Designing a nanobody against a thioesterase-like protein, round by round

The target is a fluoroacetyl-CoA-specific thioesterase-like domain-containing protein from Bacillota, possibly a single domain of it: MKTAVGEVQGEALTLVNTTNTAIAAESGSLPVLGTPFMLALMEKATCEAVADLLENDETTVGTAMNITHIKASAIGEVITAKAILTEVDGRKLTFHVTARNDKNELVGSGTVERFVVLAEKFLRKVEGK

The starting binder is a 121-residue nanobody (VHH): EVQLVESGGGLVQAGGSLRLSCAASGRTSSIRVMGWFRQAPGKERTFVARIYTKSGKTYYADSVKGRFTISRDNAKNTVYLQMNSLKPEDTAIYYCAALTLSSSEGGSTYWGQGTQVTVSS

Predicted complex (target, then binder):
Amino acid sequence: MKTAVGEVQGEALTLVNTTNTAIAAESGSLPVLGTPFMLALMEKATCEAVADLLENDETTVGTAMNITHIKASAIGEVITAKAILTEVDGRKLTFHVTARNDKNELVGSGTVERFVVLAEKFLRKVEGK
Amino acid sequence: EVQLVESGGGLVQAGGSLRLSCAASGRTSSIRVMGWFRQAPGKERTFVARIYTKSGKTYYADSVKGRFTISRDNAKNTVYLQMNSLKPEDTAIYYCAALTLSSSEGGSTYWGQGTQVTVSS
């Protein structure tokens, strides 16, 4: 384990349906889990992993993702993403992420980076205030 | 920076108990989680337990659930590991660890120097 305090991790589930397919994402033409939606599920897992590390005025924003999607998932399948915090470097958090189906087969994996920010201050900068 | 100092290790007979302490000093206000790892001779350092400073949530390795309890004294920035029903396989150097994080100063991980626990059969 590369983190100092054990397996800091999170997970998220989704059901593959007509709202999260490649067709729905406009990222492909088949009725299978869209890669953008698998990545979104992985990011949700990273948010869950970090939630207990944050104070009330803090959040994280995604800054980089490098993932592979190696197995298609049909409508009706349940997909679980898991995220494990692997590195803390200043405000940058790096996660190893996986997604698996209900047969426990790997459908995707990779890395996600998130950055710790003050929520209100970050929004003011984005909005030009 | 954060300094961590462990204490409470020693020699104990199987079935006995020990209580480890880890005192944090320095810039302790940014500590978000503290925990314990252990390293047996010739093996990698492995997770034992952690406690989150905000929520107080605790997590344990399967091998110690029900026997070990992590707790924290917020006033003294000290965590404890109460180890009951000790077994020879619990023999290891026990390390305290802390994770710091803040939006202004960032974060890092910190380790103590370790304290030896030896459980004789």
């Amino acid at each position: 384990m590369k983190t100092a305090v054990g397996e800091v991790q999170g997970e998220a589930l989704t059901l593959v349906n007509t709202t999260n397919t490649a067709i729905a994402a406009e990222s492909g033409s088949l009725p299978v889990l869209g890669t953008p939606f698998m990545l979104a599920l992985m990011e949700k897992a990273t948010c869950e992993a970090v939630a207990d590390l944050l104070e009330n005025d803090e959040t994280t924003v995604g800054t980089a993702m490098n993932i592979t999607h190696i197995k298609a998932s049909a409508i009706g399948e349940v997909i679980t993403a898991k995220a494990i915090l692997t590195e803390v470097d200043g405000r940058k958090l790096t996660f190893h992420v996986t997604a698996r189906n209900d047969k426990n087969e790997l459908v995707g994996s990779g890395t996600v980076e998130r950055f710790v920010v003050l929520a209100e201050k970050f929004l003011r900068k984005v909005e030009g205030k | 920076e954060v300094q961590l100092v462990e204490s409470g290790g020693g020699l104990v007979q199987a079935g006995g108990s020990l209580r480890l302490s880890c005192a944090a000093s320095g810039r302790t206000s940014s500590i978000r989680v503290m925990g314990w790892f252990r390293q047996a001779p010739g093996k990698e350092r492995t997770f034992v337990a952690r406690i989150y400073t905000k929520s107080g949530k605790t997590y344990y390795a399967d091998s110690v659930k029900g026997r070990f309890t992590i707790s924290r004294d917020n006033a003294k920035n000290t965590v404890y590991l109460q180890m009951n029903s000790l077994k020879p396989e619990d023999t290891a150097i026990y390390y305290c660890a802390a994770l710091t994080l803040s939006s202004s100063e960032g974060g890092s991980t910190y380790w103590g120097q370790g304290t030896q626990v030896t459980v004789s059969s």

Residues are numbered sequentially along each chain, not by an antibody numbering scheme. All structures and binding changes here are computational predictions, not experimental observations.

The site includes the target's N-terminal loop, M1 to V8, and the stretch from D52 to E58, which leaves a helix and ends in a strand. Alongside these lie L85, V88 to R91, L93 and V116 to L118, mostly in strands. The nanobody's framework meets the N-terminal loop, CDR1 and CDR2 reach the region around target L53, and CDR3 extends toward target G90 and L118. Each round mutates the working design, meaning the best one so far, and is compared with it.

Round 1. What happens when the binder takes R32Y in CDR1 together with R50L in CDR2? Prediction: affinity falls sharply, and the starting sequence remains the working design. Binder R32 forms salt bridges with target E55 and E58, lies against L53 and E55, and hydrogen-bonds to the L53 backbone. Binder R50 bonds to the backbone of target E7 and touches V8. The variant has no reliable modelled pose, so its contacts cannot be described. Tyrosine lacks the positive charge and leucine has no side-chain hydrogen-bond donor, so either mutation could be responsible.

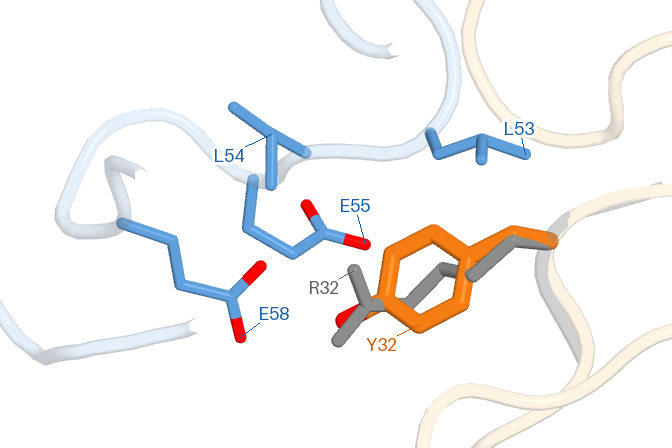
R32Y, overlaid on the working design's pose, with the old side chain in gray, the new one in orange and target L53, L54, E55 and E58 in blue. Here and below, any dashes link polar atoms that lie close in one sampled model; the description keeps to bonds found in a majority of the models.

Round 2. How does the binder fare with V33Y in CDR1 and G107K in CDR3? Prediction: affinity is about unchanged, and neither mutation is kept. V33 rests against target V5 and L53, whereas Y33 keeps L53 and hydrogen-bonds to the V5 backbone. G107 has a backbone-to-backbone hydrogen bond with target G90, but K107 makes no lasting contact. Elsewhere, binder R50 and S55 gain hydrogen bonds, CDR3 loses packing on target V5, V116 and V117, and binder R32 comes near the like-charged target R91. These gains and losses may cancel.

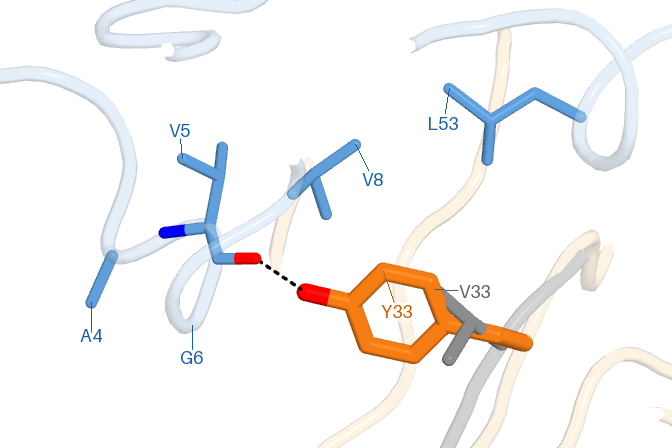
V33Y beside target A4, V5, G6, V8 and L53.

Round 3. What does S108I do in the binder's CDR3? Prediction: this is expected to be a much weaker binder, and the mutation is dropped. S108 only grazes target V88, and the isoleucine variant cannot be placed on the target with confidence. So faint a contact does not explain the loss. One possibility is that a branched, hydrophobic side chain disturbs the shape of the loop.

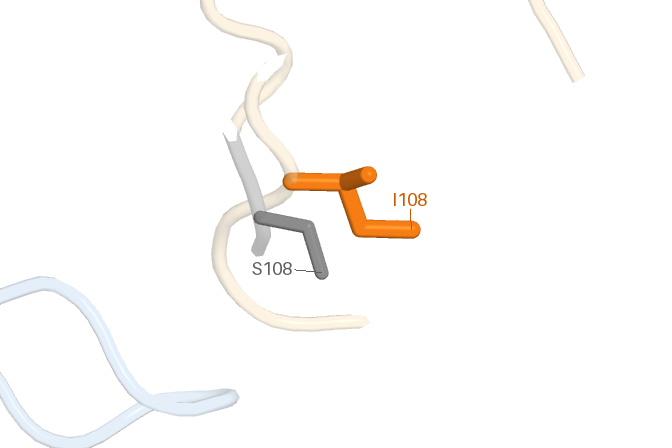
S108I, with no target residue near enough to be drawn.

Round 4. What about R32Y on its own? Prediction: affinity drops steeply, so the working design keeps its arginine. Again no dependable pose emerges. This mutation alone is enough to cause a large loss, which leaves the effect of R50L unknown. Arginine plausibly suits the spot because its long chain can lie along target L53 while its charged tip pairs with E55 and E58. A neutral aromatic ring cannot make those salt bridges.

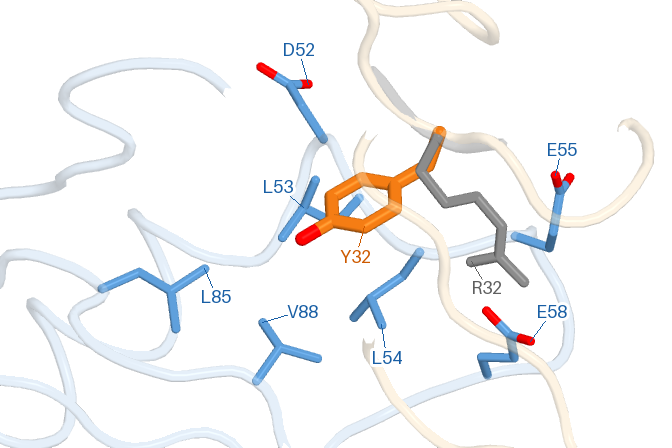
R32Y, superimposed on the working design's pose, near target D52, L53, E55 and E58.

Round 5. How does Y59E in the binder's CDR2 affect binding? Prediction: affinity rises, and Y59E enters the working design. The tyrosine only brushes target D52, and the glutamate has no persistent contact with the target. Elsewhere, binder L99 gains packing on target A4, while binder K57 stops packing against D52. The contacts offer no clear reason for the gain, which may come indirectly from a small shift in how the nanobody sits.

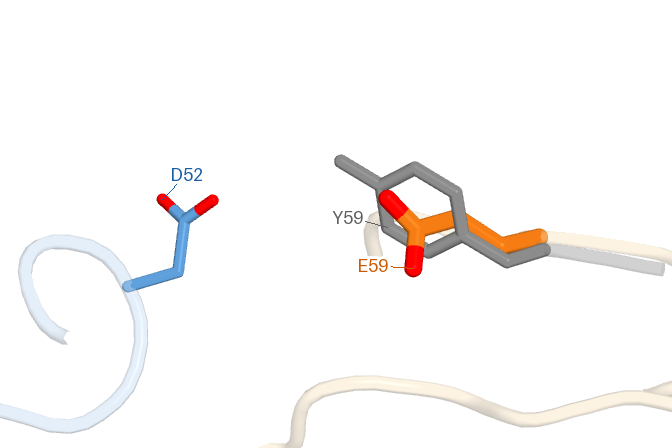
Y59E and target D52.

Round 6. What follows from G107Y in the binder's CDR3? Prediction: a far weaker binder is expected, and glycine stays. G107 bonds backbone to backbone with target G90, while the tyrosine variant yields no trustworthy pose. Losing that bond is unlikely to be the whole story, since the lysine variant in round 2 also lacks it and holds level, albeit with V33Y alongside. A rigid, bulky ring may be harder to accommodate here than a flexible chain.

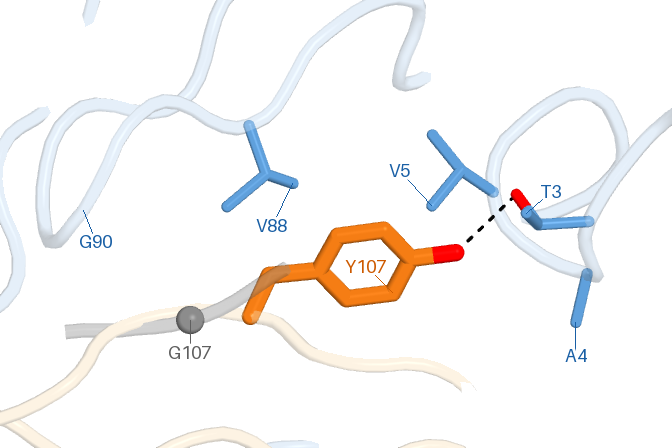
G107Y with target T3, A4, V5, V88 and G90.

Round 7. How does the binder respond to A97I, at the base of CDR3? Prediction: affinity falls a long way, and the mutation is discarded. In the working design, A97 sits against target V5 in the N-terminal loop. With isoleucine, the model finds no convincing arrangement of the complex. A larger hydrophobic group can improve packing where there is a cavity to fill, but the likely reading here is that there is little room beyond alanine's methyl group.

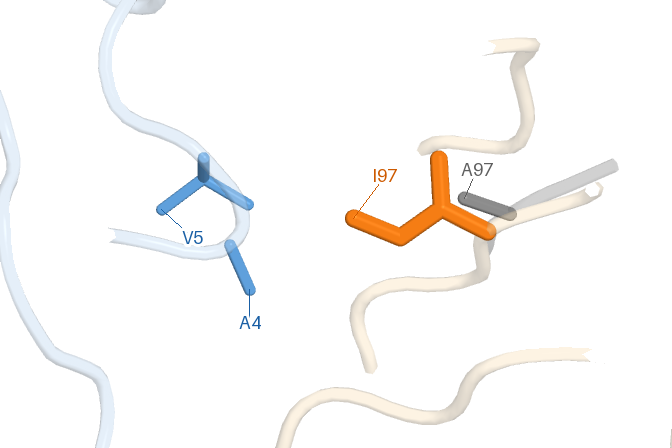
A97I next to target A4 and V5.

Round 8. What is the effect of S103A in the binder's CDR3? Prediction: the variant is expected to be a stronger binder, and S103A is carried forward. In the working design, S103 hydrogen-bonds through its backbone to target E58 and nestles against E58, V116, V117 and L118. Alanine keeps all of this. The serine hydroxyl has no hydrogen bond to the target, so removing it may spare the cost of burying a polar group among largely hydrophobic neighbours. Packing on the N-terminal loop also shifts: binder F37 and W111 gain target A4, while A97 loses V5 and L99 loses A4.

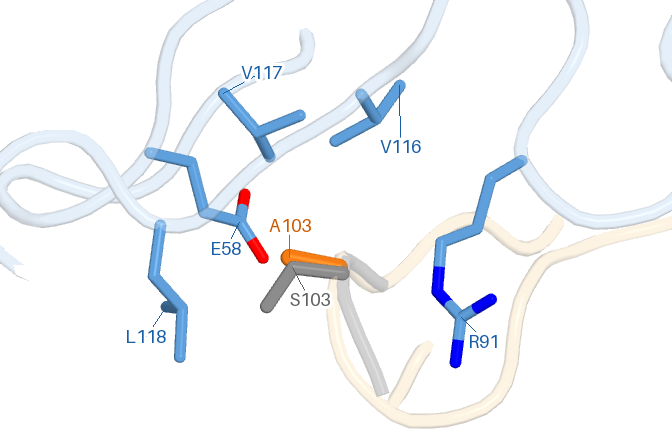
S103A among target E58, R91, V116, V117 and L118.

Round 9. What comes of K54R in the binder's CDR2? Prediction: affinity holds roughly steady, and the working design retains lysine. K54 hydrogen-bonds to target N56 and the L54 backbone. Arginine keeps N56 but exchanges the backbone bond for packing and a salt bridge with E55. Binder L101 gains contact with target L53, while F37 and T109 lose A4. Either long, positive side chain seems to suit this polar loop, and a new salt bridge does not guarantee a net gain.

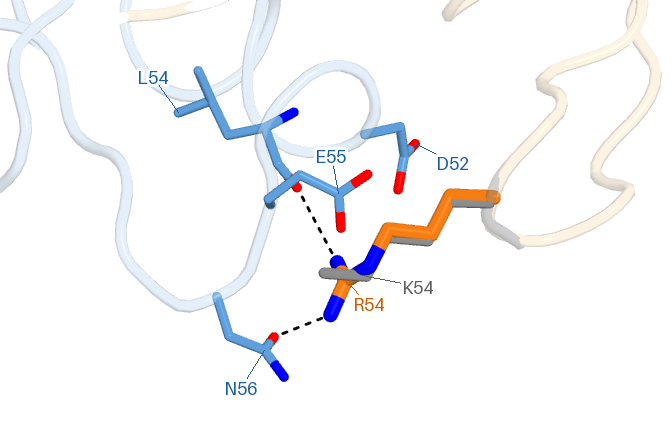
K54R near target D52, L54, E55 and N56.

Round 10. What if the binder's CDR3 takes both S104W and G107Y? Prediction: affinity is greatly reduced, and both mutations are left behind. S104 has no stable contact with the target, G107 has its backbone bond to target G90, and the double mutant cannot be positioned reliably. G107Y alone already brings a large predicted loss in round 6, so this result says little about tryptophan at 104.

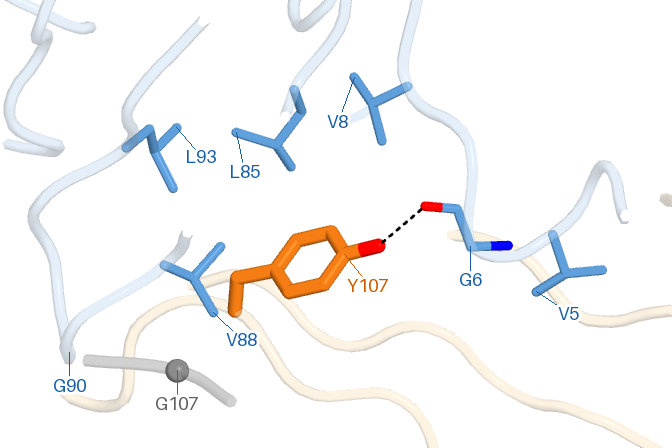
G107Y with target V5, V8, L85, V88, G90 and L93.

Round 11. And how does S104K alone perform in that loop? Prediction: affinity stays much the same, so the mutation is not adopted. Unlike serine, lysine reaches target L118, presumably using the hydrocarbon part of its chain. Meanwhile, binder T109 loses its packing on target A4. Position 104 appears to have room for a longer residue, but reaching L118 brings no overall benefit in this variant.

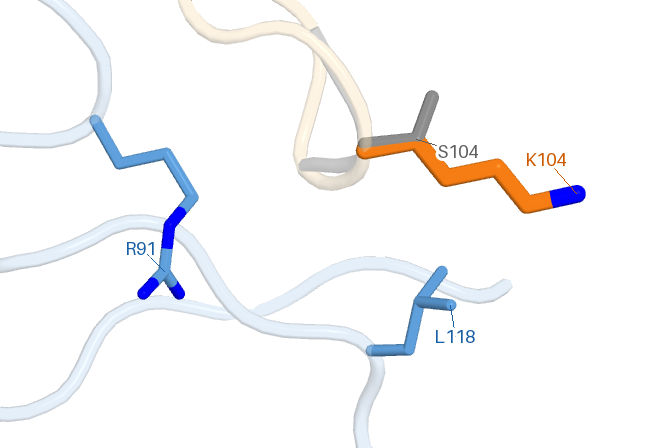
S104K beside target R91 and L118.

Round 12. How does the binder do with Y52F in CDR2 and G106T in CDR3? Prediction: it is expected to bind much more weakly, and the working design is unchanged. F52 keeps the tyrosine's packing on target D52 and L53 and adds V8. G106 only skims target G90 and R91, whereas T106 presses against G90. Binder L99 and L101 also gain L53. This added packing does not account for the decline. Threonine may restrict a backbone that needs glycine's freedom, or the tyrosine hydroxyl may matter, but the pair cannot separate these ideas.

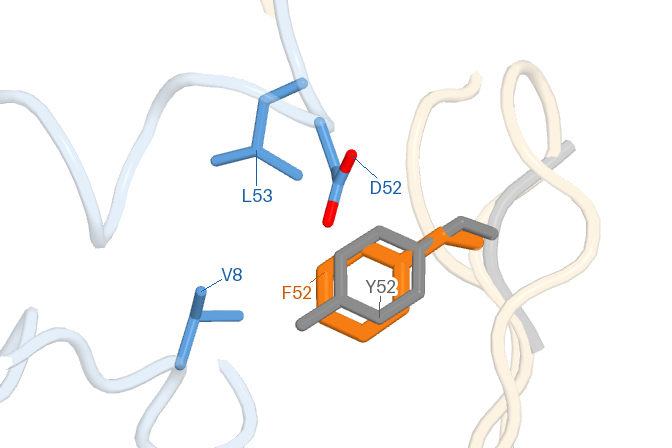
Y52F with target V8, D52 and L53.

Round 13. What results from V33A in CDR1 combined with S104T in CDR3? Prediction: affinity goes up, and both mutations join the working design. A33 keeps the valine's contact with target V5 but gives up L53, which binder L99 now touches. T104 reaches target L118, which serine does not, and binder T109 gains V88. A smaller residue at 33 may let CDR3 settle closer, while threonine offers a methyl group to the target's leucine. Neither mutation is tested alone, so the credit belongs to the pair.

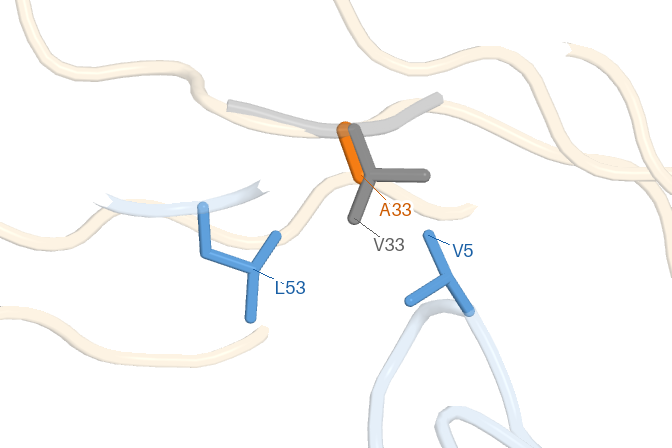
V33A near target V5 and L53.

Round 14. What do L99F and T100A do together in the binder's CDR3? Prediction: affinity falls, and neither is retained. F99 touches the same target residues as leucine, V5, L53 and V88, while A100 loses the threonine's slight contact with V88. Binder K54 and S55 gain hydrogen bonds, but F37 loses target V5, T104 loses L118 and T109 loses V88. The larger ring may nudge neighbouring residues away from the target, though T100A could also contribute.

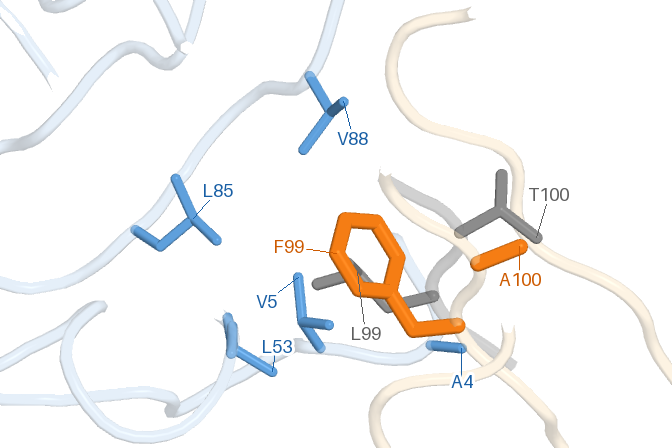
L99F and T100A with target A4, V5, L53, L85 and V88.

Round 15. How does A103L in the binder's CDR3 turn out? Prediction: a considerably weaker binder is expected, so alanine remains. Leucine still meets target V116, V117 and L118 and adds R91, but it loses both the packing and the backbone hydrogen bond with E58. Binder T104 also loses target L118, and F37 and A97 lose A4. Serine and alanine both preserve the E58 bond, which suggests that leucine is too large to let the backbone sit close.

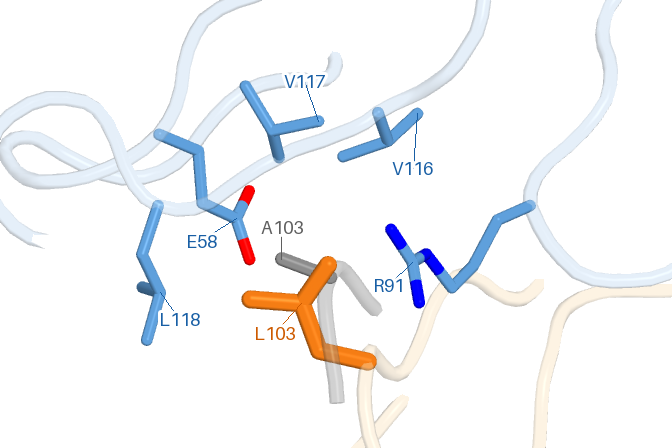
A103L among target E58, R91, V116, V117 and L118.

The best design overall comes from round 13 and carries V33A, Y59E, S103A and S104T. It has a confidently modelled interface and is predicted to bind far more strongly than the starting nanobody.

Final sequence: EVQLVESGGGLVQAGGSLRLSCAASGRTSSIRAMGWFRQAPGKERTFVARIYTKSGKTEYADSVKGRFTISRDNAKNTVYLQMNSLKPEDTAIYYCAALTLSATEGGSTYWGQGTQVTVSS

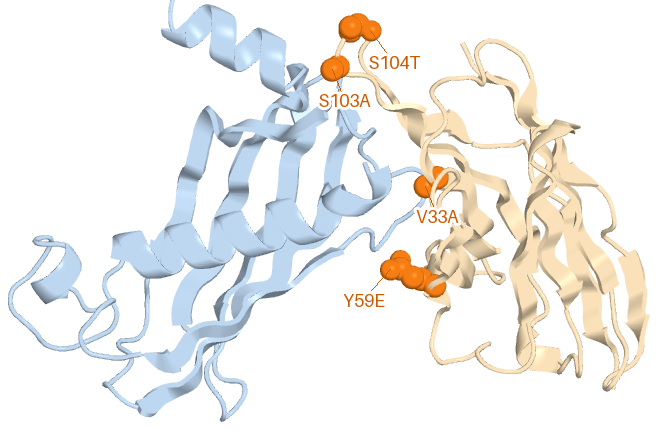
The whole final complex, with the target in pale blue, the binder in pale orange and the side chains that differ from the start as orange spheres.

For this target, the predictions favor positive side chains facing its acidic D52 to E58 stretch. Binder R32 pairs with target E55 and E58 and has the clearest support. Lysine or arginine serves at binder position 54, beside target E55 and N56, while binder K57, never varied, pairs with target D52. Glutamate is preferred to tyrosine at binder position 59, for reasons the contacts leave unclear.

Across the hydrophobic surface, the predictions favor a close fit over added bulk. Alanine suits binder position 103, against target V116 to L118, and position 97, against the N-terminal loop. Binder A33 and T104 are favored as a pair. L99 bridges target V5, L53 and V88, and framework F37 and W111 rest on the N-terminal loop. R50, Y52 and G107 also hold the modelled interface, although the individual importance of R50 and Y52 is unresolved.

The predictions argue against tyrosine at binder positions 32 and 107, isoleucine at 97 and 108, leucine at 103, and the pairs Y52F with G106T and L99F with T100A. They favor a compact CDR3 whose backbone can still reach target E58 and G90.